# Redesigning an antibody Fv against 6-pyruvoyl tetrahydrobiopterin synthase

The binder covered a surface of helices and loops on 6-pyruvoyl tetrahydrobiopterin synthase, where aromatic and other nonpolar side chains lay beside lysines and acidic residues. All structures and binding outcomes here were computed, and none was measured.

Target sequence: MYKLVSFVAVVVTVHGEVDPVTGMVMNLTDLKEYMEEAIMKPLDHKNLDLDVPYFADIVSTTENVAVYIWENLQKFLPVGVLYKVKVYETDNNIVVYKGE

Starting design: VH: EVQLQESGPSLVKPSQTLSLTCSVTGDSVTFGIWSWIRKFPGNKLEYMGYISANGNTRYHPSLKSRISITRDTSKNQYYLQLNSVTTEDTATYYCARHNGKYWGQGTSVTVSS VL: DIVLTQSPATLSVTPGDSVSLSCRASQSVGDYLHWYQQKSHESPRLLIKYASESISGIPSRFSGSGSGTDFTLSINSVETEDFGMYFCQQSYTDIPTFGGGTKLEIK

Folding the sequences together gives this model.
């Protein structure tokens, strides 16, 4: 039995100055937490149209899901750090969003 | 390891502006979502609003005309301003990271002449 | 405004008892319902997120259940340190709301 919408993968790309001590743009534990809150909790195994408030008024196409993920992640990340959100609905149905 | 601490006056006169500071250590206010929450006498909690990592704010509709949340990223602080206070604004004020994992200790504010 | 109604207002129990605290929402909040404990002179402490998800560092005797409008916090075998206030909070709306609380007190 399938949920209404399922995704194979979500890839989040960040960029910015690398911390000279850690060698990283940001703390990976924090990034995992933000992805959990912005992507997994609202979307994983959910009926997007019934369970997710954002999609009460917006059609839950893969493109709109990518925009949703982008907007949610922006709440947790400094301006300019979020570079790209890539959503794989299938191996061949892919949406890339860069905050247009 | 993340710590939040509220500071500001404990007594404010009616019609004045309440100004509070949240000082954050162990994390940067440029990441995550940072909130102000208050507890009234009688144990009623109210989520007042937040500032996002990108600087955008959201406020409780009943406070929208008189609340402002701002930040100073160089000091790693964020702020609450509540204009035109009345005795009904008497409460304990908390700063907190969104999702409720990290809270300040709270600061008691009385609005009285 | 989503109103969260907690019941009972006060629950008097003996250590070792198991208890259930209720939170009912005025409209569906999905699983966007969280539970907090607040003891006297302390800050709120997150116990359960998203109706039933455990939080690291919270004793396993705390568990949550429910979805939509009806939610329950269960405490299996109450300990003396568990007495205090319990609040539910919804995050379905951009600005969350809290329930009125349940006081758990020693009988």
């Amino acid at each position: 039995m399938y949920k209404l919408v399922s995704f194979v993968a979500v890839v989040v790309t960040v960029h910015g100055e690398v911390d000279p001590v850690t060698g990283m743009v940001m703390n990976l534990t924090d990034l995992k937490e933000y992805m959990e809150e912005a992507i997994m909790k609202p979307l994983d195994h959910k009926n997007l149209d019934l369970d997710v408030p954002y999609f009460a008024d917006i059609v839950s196409t893969t493109e709109n899901v990518a925009v949703y993920i982008w907007e949610n992640l922006q709440k947790f990340l400094p301006v300019g750090v979020l570079y790209k959100v890539k959503v794989y609905e299938t191996d061949n149905n892919i949406v890339v969003y860069k905050g247009e | 390891e993340v710590q939040l601490q509220e500071s500001g006056p404990s007594l404010v006169k009616p019609s004045q502006t309440l100004s509070l500071t949240c000082s954050v250590t162990g994390d940067s206010v440029t990441f995550g979502i940072w909130s102000w929450i208050r507890k009234f006498p009688g144990n009623k909690l109210e989520y007042m609003g937040y500032i996002s990592a990108n600087g955008n704010t959201r406020y409780h509709p009943s406070l929208k005309s008189r609340i402002s949340i701002t930040r100073d990223t160089s000091k790693n602080q964020y702020y609450l301003q509540l204009n035109s206070v009345t005795t009904e604004d008497t409460a304990t004020y908390y700063c907190a990271r969104h999702n409720g994992k990290y809270w300040g200790q709270g600061t008691s504010v009385t609005v009285s002449s | 405004d989503i109103v969260l109604t907690q019941s009972p207002a006060t629950l008097s129990v003996t250590p070792g008892d198991s208890v259930s605290l209720s939170c009912r929402a005025s409209q569906s909040v999905g699983d966007y319902l969280h539970w907090y404990q607040q003891k006297s002179h302390e800050s709120p402490r997150l116990l359960i997120k998203y109706a039933s998800e455990s939080i690291s560092g919270i004793p396993s005797r705390f568990s949550g259940s429910g979805s939509g409008t009806d939610f329950t916090l269960s405490i299996n075998s109450v300990e003396t340190e568990d007495f205090g206030m319990y609040f539910c909070q919804q995050s379905y709306t951009d600005i969350p709301t809290f329930g009125g609380g349940t006081k758990l007190e020693i009988k």

Numbering runs sequentially along each chain, and binder residues are labelled heavy or light. The starting design served as the first lead.

## Round 1: glutamine in place of heavy Asn54 and light Asp94

The two glutamines came out behind the current lead in the prediction. Heavy Asn54, in CDR-H2, had only grazed target Gln74, Leu77 and Val79, while light Asp94, in CDR-L3, had formed a salt bridge with target Lys75. The variant could not be placed reliably. Losing that charge pair may have hurt, though neither change was tested alone.

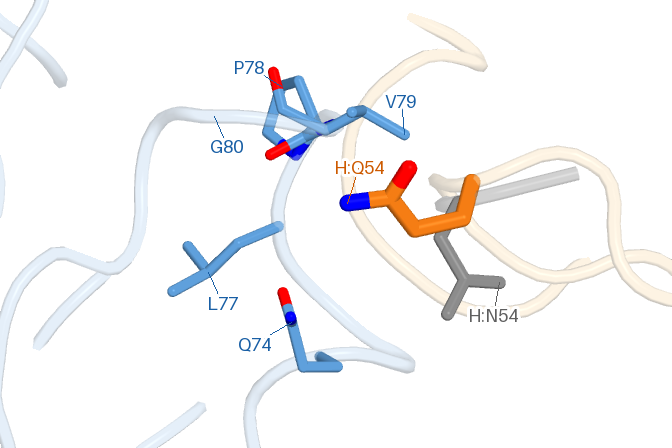
Glutamine in place of heavy Asn54, overlaid on the earlier pose near target Gln74, Leu77 and Val79, with the old side chain gray, the new one orange and the target blue. Each close-up shows one of several predicted models, with close polar atoms joined by dashes; the text follows the consensus of the predictions, so the two can differ.

## Round 2: serine in place of heavy Thr30, leucine in place of light Tyr50

In the prediction, this pair fell far behind, and its pose was uncertain. Heavy Thr30 had rested on target Pro78, and light Tyr50 had hydrogen-bonded to target Glu37 while lying against Lys41. Serine lacks threonine's methyl group and leucine cannot make that hydrogen bond, so either loss could have mattered.

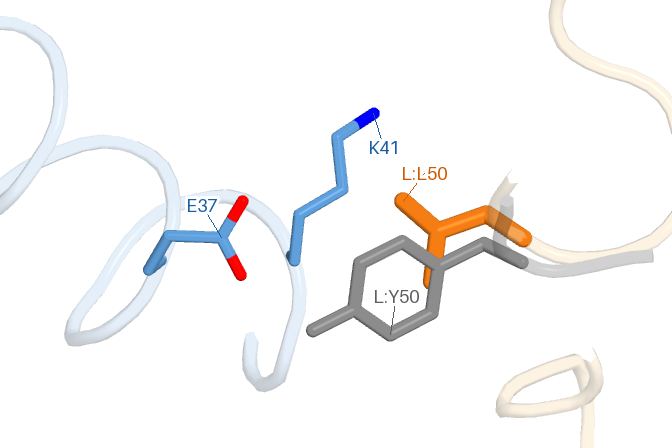
Leucine in place of light Tyr50, overlaid on the earlier pose beside target Glu37 and Lys41.

## Round 3: aspartate in place of heavy Asn54 and heavy Asn99

The aspartates came out ahead in the prediction and joined the current lead. Heavy Asp54 settled against target Gln74, where asparagine had been loose. Heavy Asn99, in CDR-H3, had brushed target Glu33 and Glu37, but its replacement held no lasting contact. Heavy Tyr50 gained a hydrogen bond to target Lys75, while heavy Arg97 lost its salt bridge with target Glu33. These mixed shifts did not clearly explain the gain.

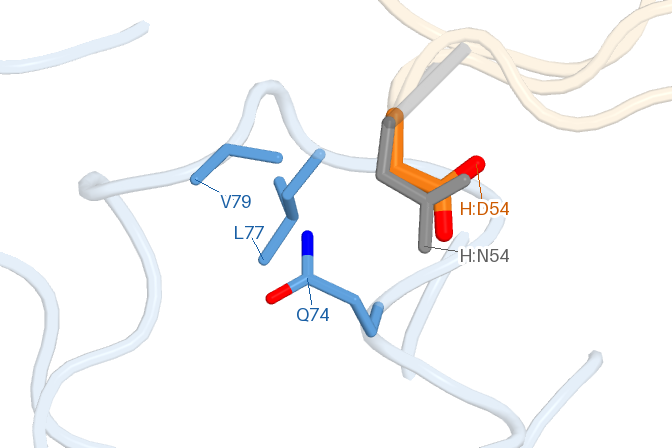
Aspartate in place of heavy Asn54, near target Gln74, Leu77 and Val79.

## Round 4: methionine in place of heavy Gly32, tryptophan in place of heavy Ile33

These CDR-H1 changes came out far behind in the prediction. Heavy Gly32 had shared a backbone hydrogen bond with target Phe76, and heavy Ile33 had sat against target Lys75 and Phe76. No dependable pose emerged, perhaps because the added bulk prevented so close an approach.

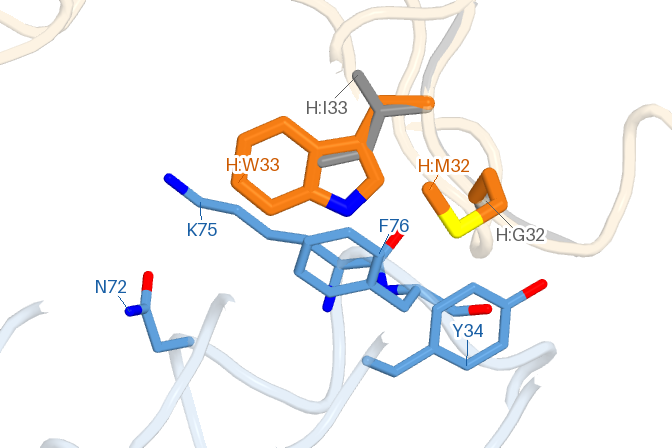
Methionine and tryptophan in place of heavy Gly32 and Ile33, overlaid on the earlier pose near target Tyr34, Lys75 and Phe76.

## Round 5: valine in place of light Gly30

The prediction put valine ahead, and it entered the current lead. Glycine at this CDR-L1 position had made no persistent contact. Valine reached target Lys46 and Asp51, and light Tyr32 also came against that lysine. The branched side chain probably filled empty space beside the nonpolar stems of these charged residues.

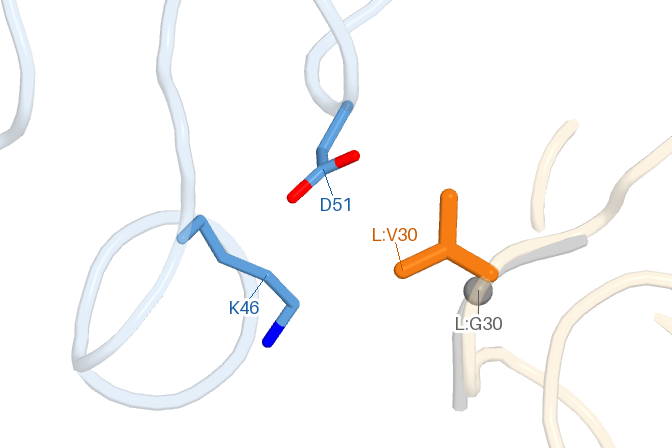
Valine in place of light Gly30, beside target Lys46 and Asp51.

## Round 6: tyrosine in place of light Val30

Tyrosine came out about level in the prediction, so valine stayed. The ring kept target Asp51 and exchanged Lys46 for Pro53, while light Tyr32 lost its contacts with target Pro42 and Lys46. The extra reach apparently just traded one set of contacts for another.

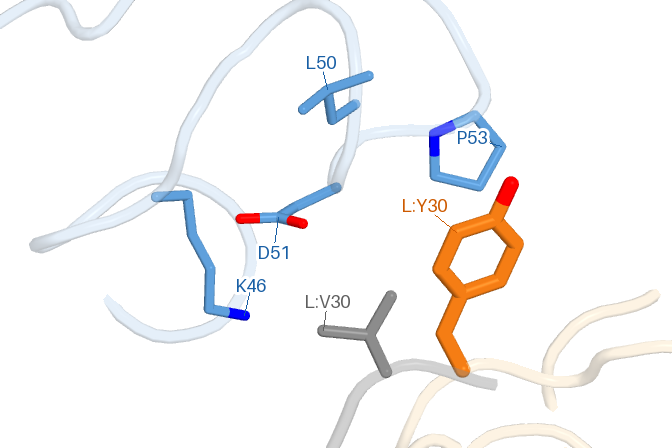
Tyrosine in place of light Val30, near target Lys46, Asp51 and Pro53.

## Round 7: arginine in place of light Tyr92

With arginine, the design dropped far behind in the prediction. Light Tyr92, in CDR-L3, had lain against target Pro53, and the variant had no trustworthy placement. A flat aromatic face may suit proline better than a flexible, charged chain does.

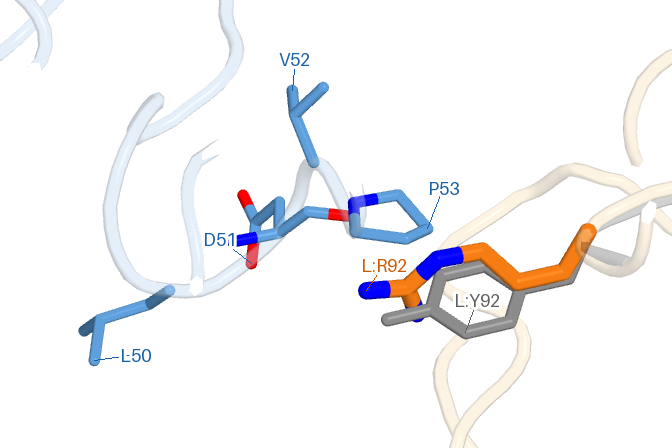
Arginine in place of light Tyr92, overlaid on the earlier pose near target Asp51 and Pro53.

## Round 8: tryptophan in place of heavy Ser52

This CDR-H2 change came out far behind in the prediction. The small serine had fitted against target Lys75, whereas tryptophan left the pose unresolved. There was probably too little room for an indole ring.

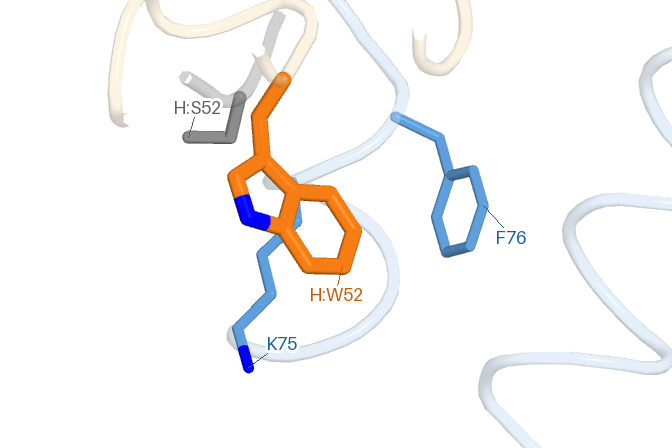
Tryptophan in place of heavy Ser52, near target Lys75 and Phe76.

## Round 9: phenylalanine in place of heavy Ile33, serine in place of light Tyr50

The prediction left this combination far behind, without a reliable pose. It replaced both the isoleucine against target Lys75 and Phe76 and the ring against target Lys41. Crowding at the first site or lost packing at the second would fit rounds 2 and 4, but neither was isolated.

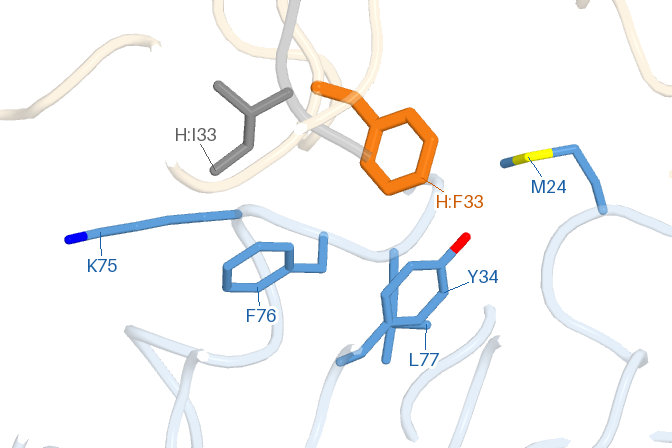
Phenylalanine in place of heavy Ile33, near target Tyr34, Lys75 and Phe76.

## Round 10: tryptophan in place of heavy His98, aspartate in place of light Pro96

Together these came out ahead in the prediction, and both passed into the current lead. Heavy His98, in CDR-H3, had lacked a stable contact, but tryptophan reached target Tyr34 and Phe76. Light position 96 had no steady contact before or after. Light Tyr92 gained packing with target Asp51, while light Tyr32 lost Lys46 and a hydrogen bond to the target's Pro42 backbone. Aromatic packing was a plausible source of the gain, although an indirect effect of the aspartate remained possible.

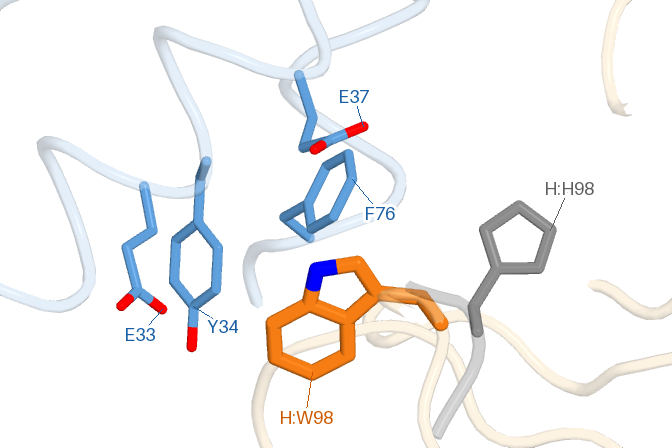
Tryptophan in place of heavy His98, near target Tyr34 and Phe76.

## Round 11: threonine in place of light Ser91

Threonine finished roughly even in the prediction and was not kept. Neither side chain at this CDR-L3 position engaged the target consistently, so the extra methyl group probably had little to act on.

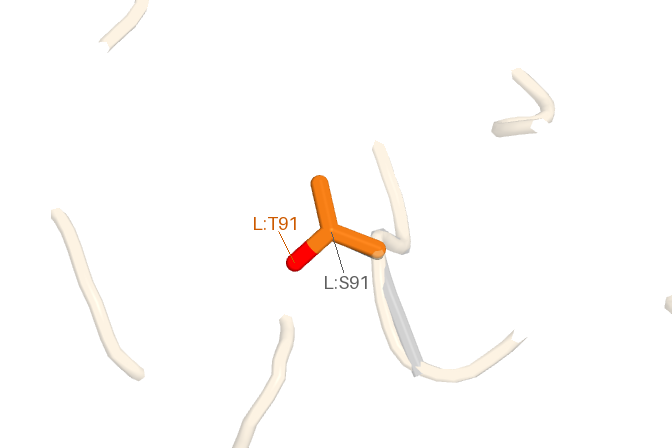
Threonine in place of light Ser91, with no target residue near enough to draw.

## Round 12: glutamate in place of heavy Asp54, arginine in place of light Tyr92

This variant came out behind in the prediction. Heavy Glu54 still met target Gln74. On this lead, arginine did find a pose, keeping target Pro53 and the hydrogen bond to Asp51's backbone and adding one to Leu50's. It lost tyrosine's packing on Asp51, while light Tyr32 regained the contacts lost in round 10. The extra hydrogen bonds may not have repaid the missing ring, though glutamate could also have contributed.

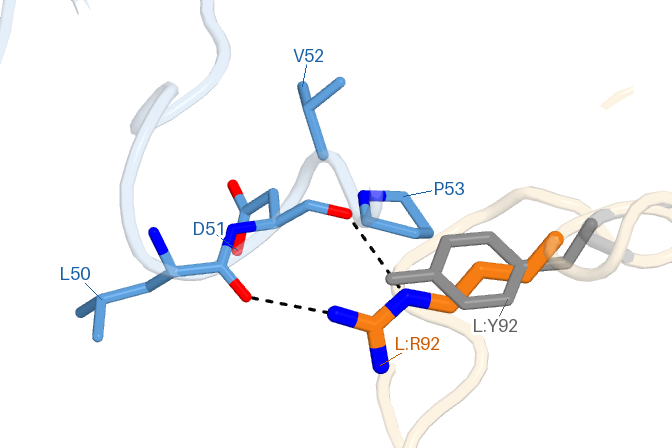
Arginine in place of light Tyr92, beside target Leu50, Asp51 and Pro53.

## Round 13: proline in place of heavy Phe31, isoleucine in place of heavy Asp54

The pair landed far behind in the prediction. Heavy Phe31 had spanned target Met26, Tyr34, Leu77 and Pro78, but proline kept only Tyr34 and Pro78. Heavy Ile54 added target Val79 to Gln74, and heavy Asp99 came near the like-charged target Glu33. Poorer filling of the hydrophobic patch was a likely cost.

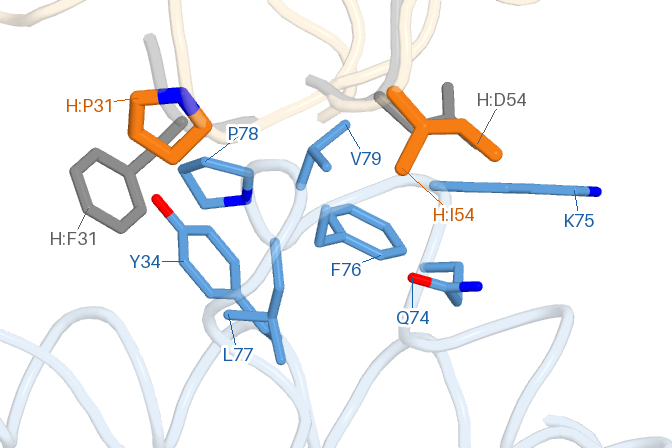
Proline and isoleucine in place of heavy Phe31 and Asp54, near target Tyr34, Gln74, Leu77, Pro78 and Val79.

## Round 14: isoleucine in place of heavy Asp54, tyrosine in place of heavy Trp98

These changes came out behind in the prediction. Heavy Ile54 extended from target Gln74 to Pro78 and Val79, and heavy Tyr98 added target Glu37 to Tyr34 and Phe76. Light Tyr32 again recovered its contacts. However, light Tyr50 lost its hydrogen bond to target Glu37, and light Tyr92 lost its hold on target Asp51, which may have outweighed the wider packing.

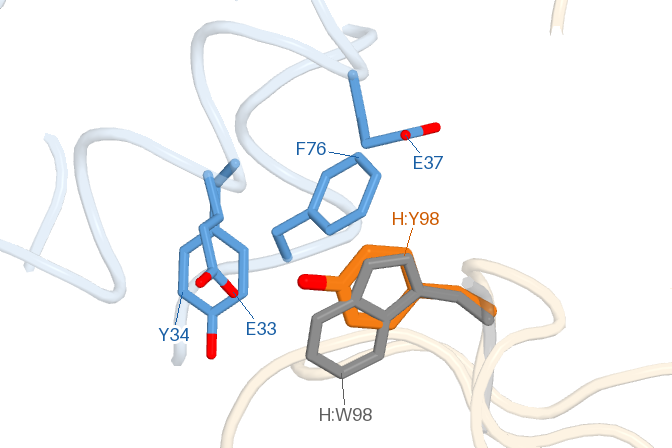
Tyrosine in place of heavy Trp98, near target Tyr34, Glu37 and Phe76.

## Round 15: asparagine in place of heavy Gly32, aspartate in place of heavy Ser52

The prediction placed this design behind the current lead. Heavy Asn32 kept the backbone bond to target Phe76 and added packing and a hydrogen bond with Tyr34. Heavy Asp52 lay against target Lys75, as serine had, without forming a salt bridge. Heavy Asp27 moved away from target Asp30, but heavy Asp99 approached target Glu33. The contacts offered no clear reason for the setback.

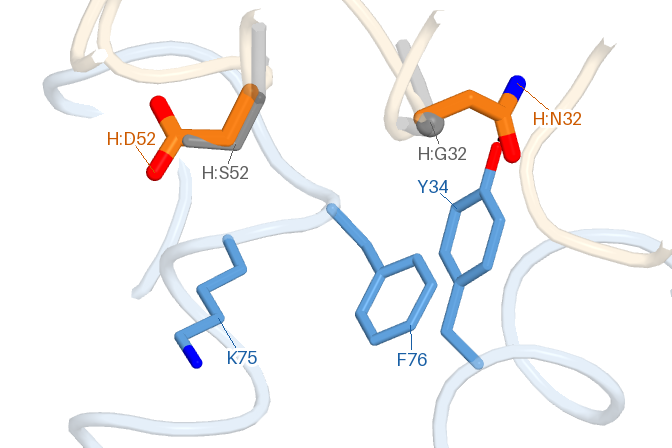
Asparagine and aspartate in place of heavy Gly32 and Ser52, near target Tyr34, Lys75 and Phe76.

## The resulting design

The round 10 design was the best overall, carrying heavy Asp54, Trp98 and Asp99 and light Val30 and Asp96. It came out far ahead of the start in the prediction, with moderate confidence in its interface.

Final design: VH: EVQLQESGPSLVKPSQTLSLTCSVTGDSVTFGIWSWIRKFPGNKLEYMGYISADGNTRYHPSLKSRISITRDTSKNQYYLQLNSVTTEDTATYYCARWDGKYWGQGTSVTVSS VL: DIVLTQSPATLSVTPGDSVSLSCRASQSVVDYLHWYQQKSHESPRLLIKYASESISGIPSRFSGSGSGTDFTLSINSVETEDFGMYFCQQSYTDIDTFGGGTKLEIK

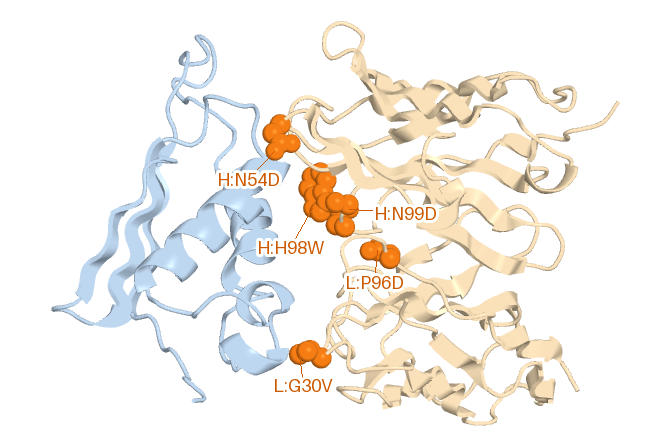
The whole final complex, with the target pale blue, the binder pale orange and the side chains that differ from the start as orange spheres.

## What this target wants

The predictions favored aromatic cover for the target's hydrophobic patch, with heavy Phe31 across Met26, Tyr34, Leu77 and Pro78, and heavy Trp98 against Tyr34 and Phe76. Heavy Gly32 and Ala53 bonded backbone to backbone with target Phe76 and Lys75, where the compact heavy Ile33 and Ser52 also packed. Heavy Asp54 beside target Gln74 featured in the best design, though it was never tested alone.

On the light chain, the predictions favored valine or tyrosine over glycine at position 30, Tyr92 against target Asp51 and Pro53, and Tyr50 against target Glu37 and Lys41. Complementary charges completed the modelled interface: light Asp31, Glu53 and Asp94 paired with target Lys46, Lys41 and Lys75 respectively, and light Lys49 with target Glu37.

The clearest changes to avoid were tryptophan at heavy position 52 and arginine at light position 92. Paired changes also argued, less directly, against enlarging heavy Gly32 or Ile33 and against removing the rings of heavy Phe31 or light Tyr50.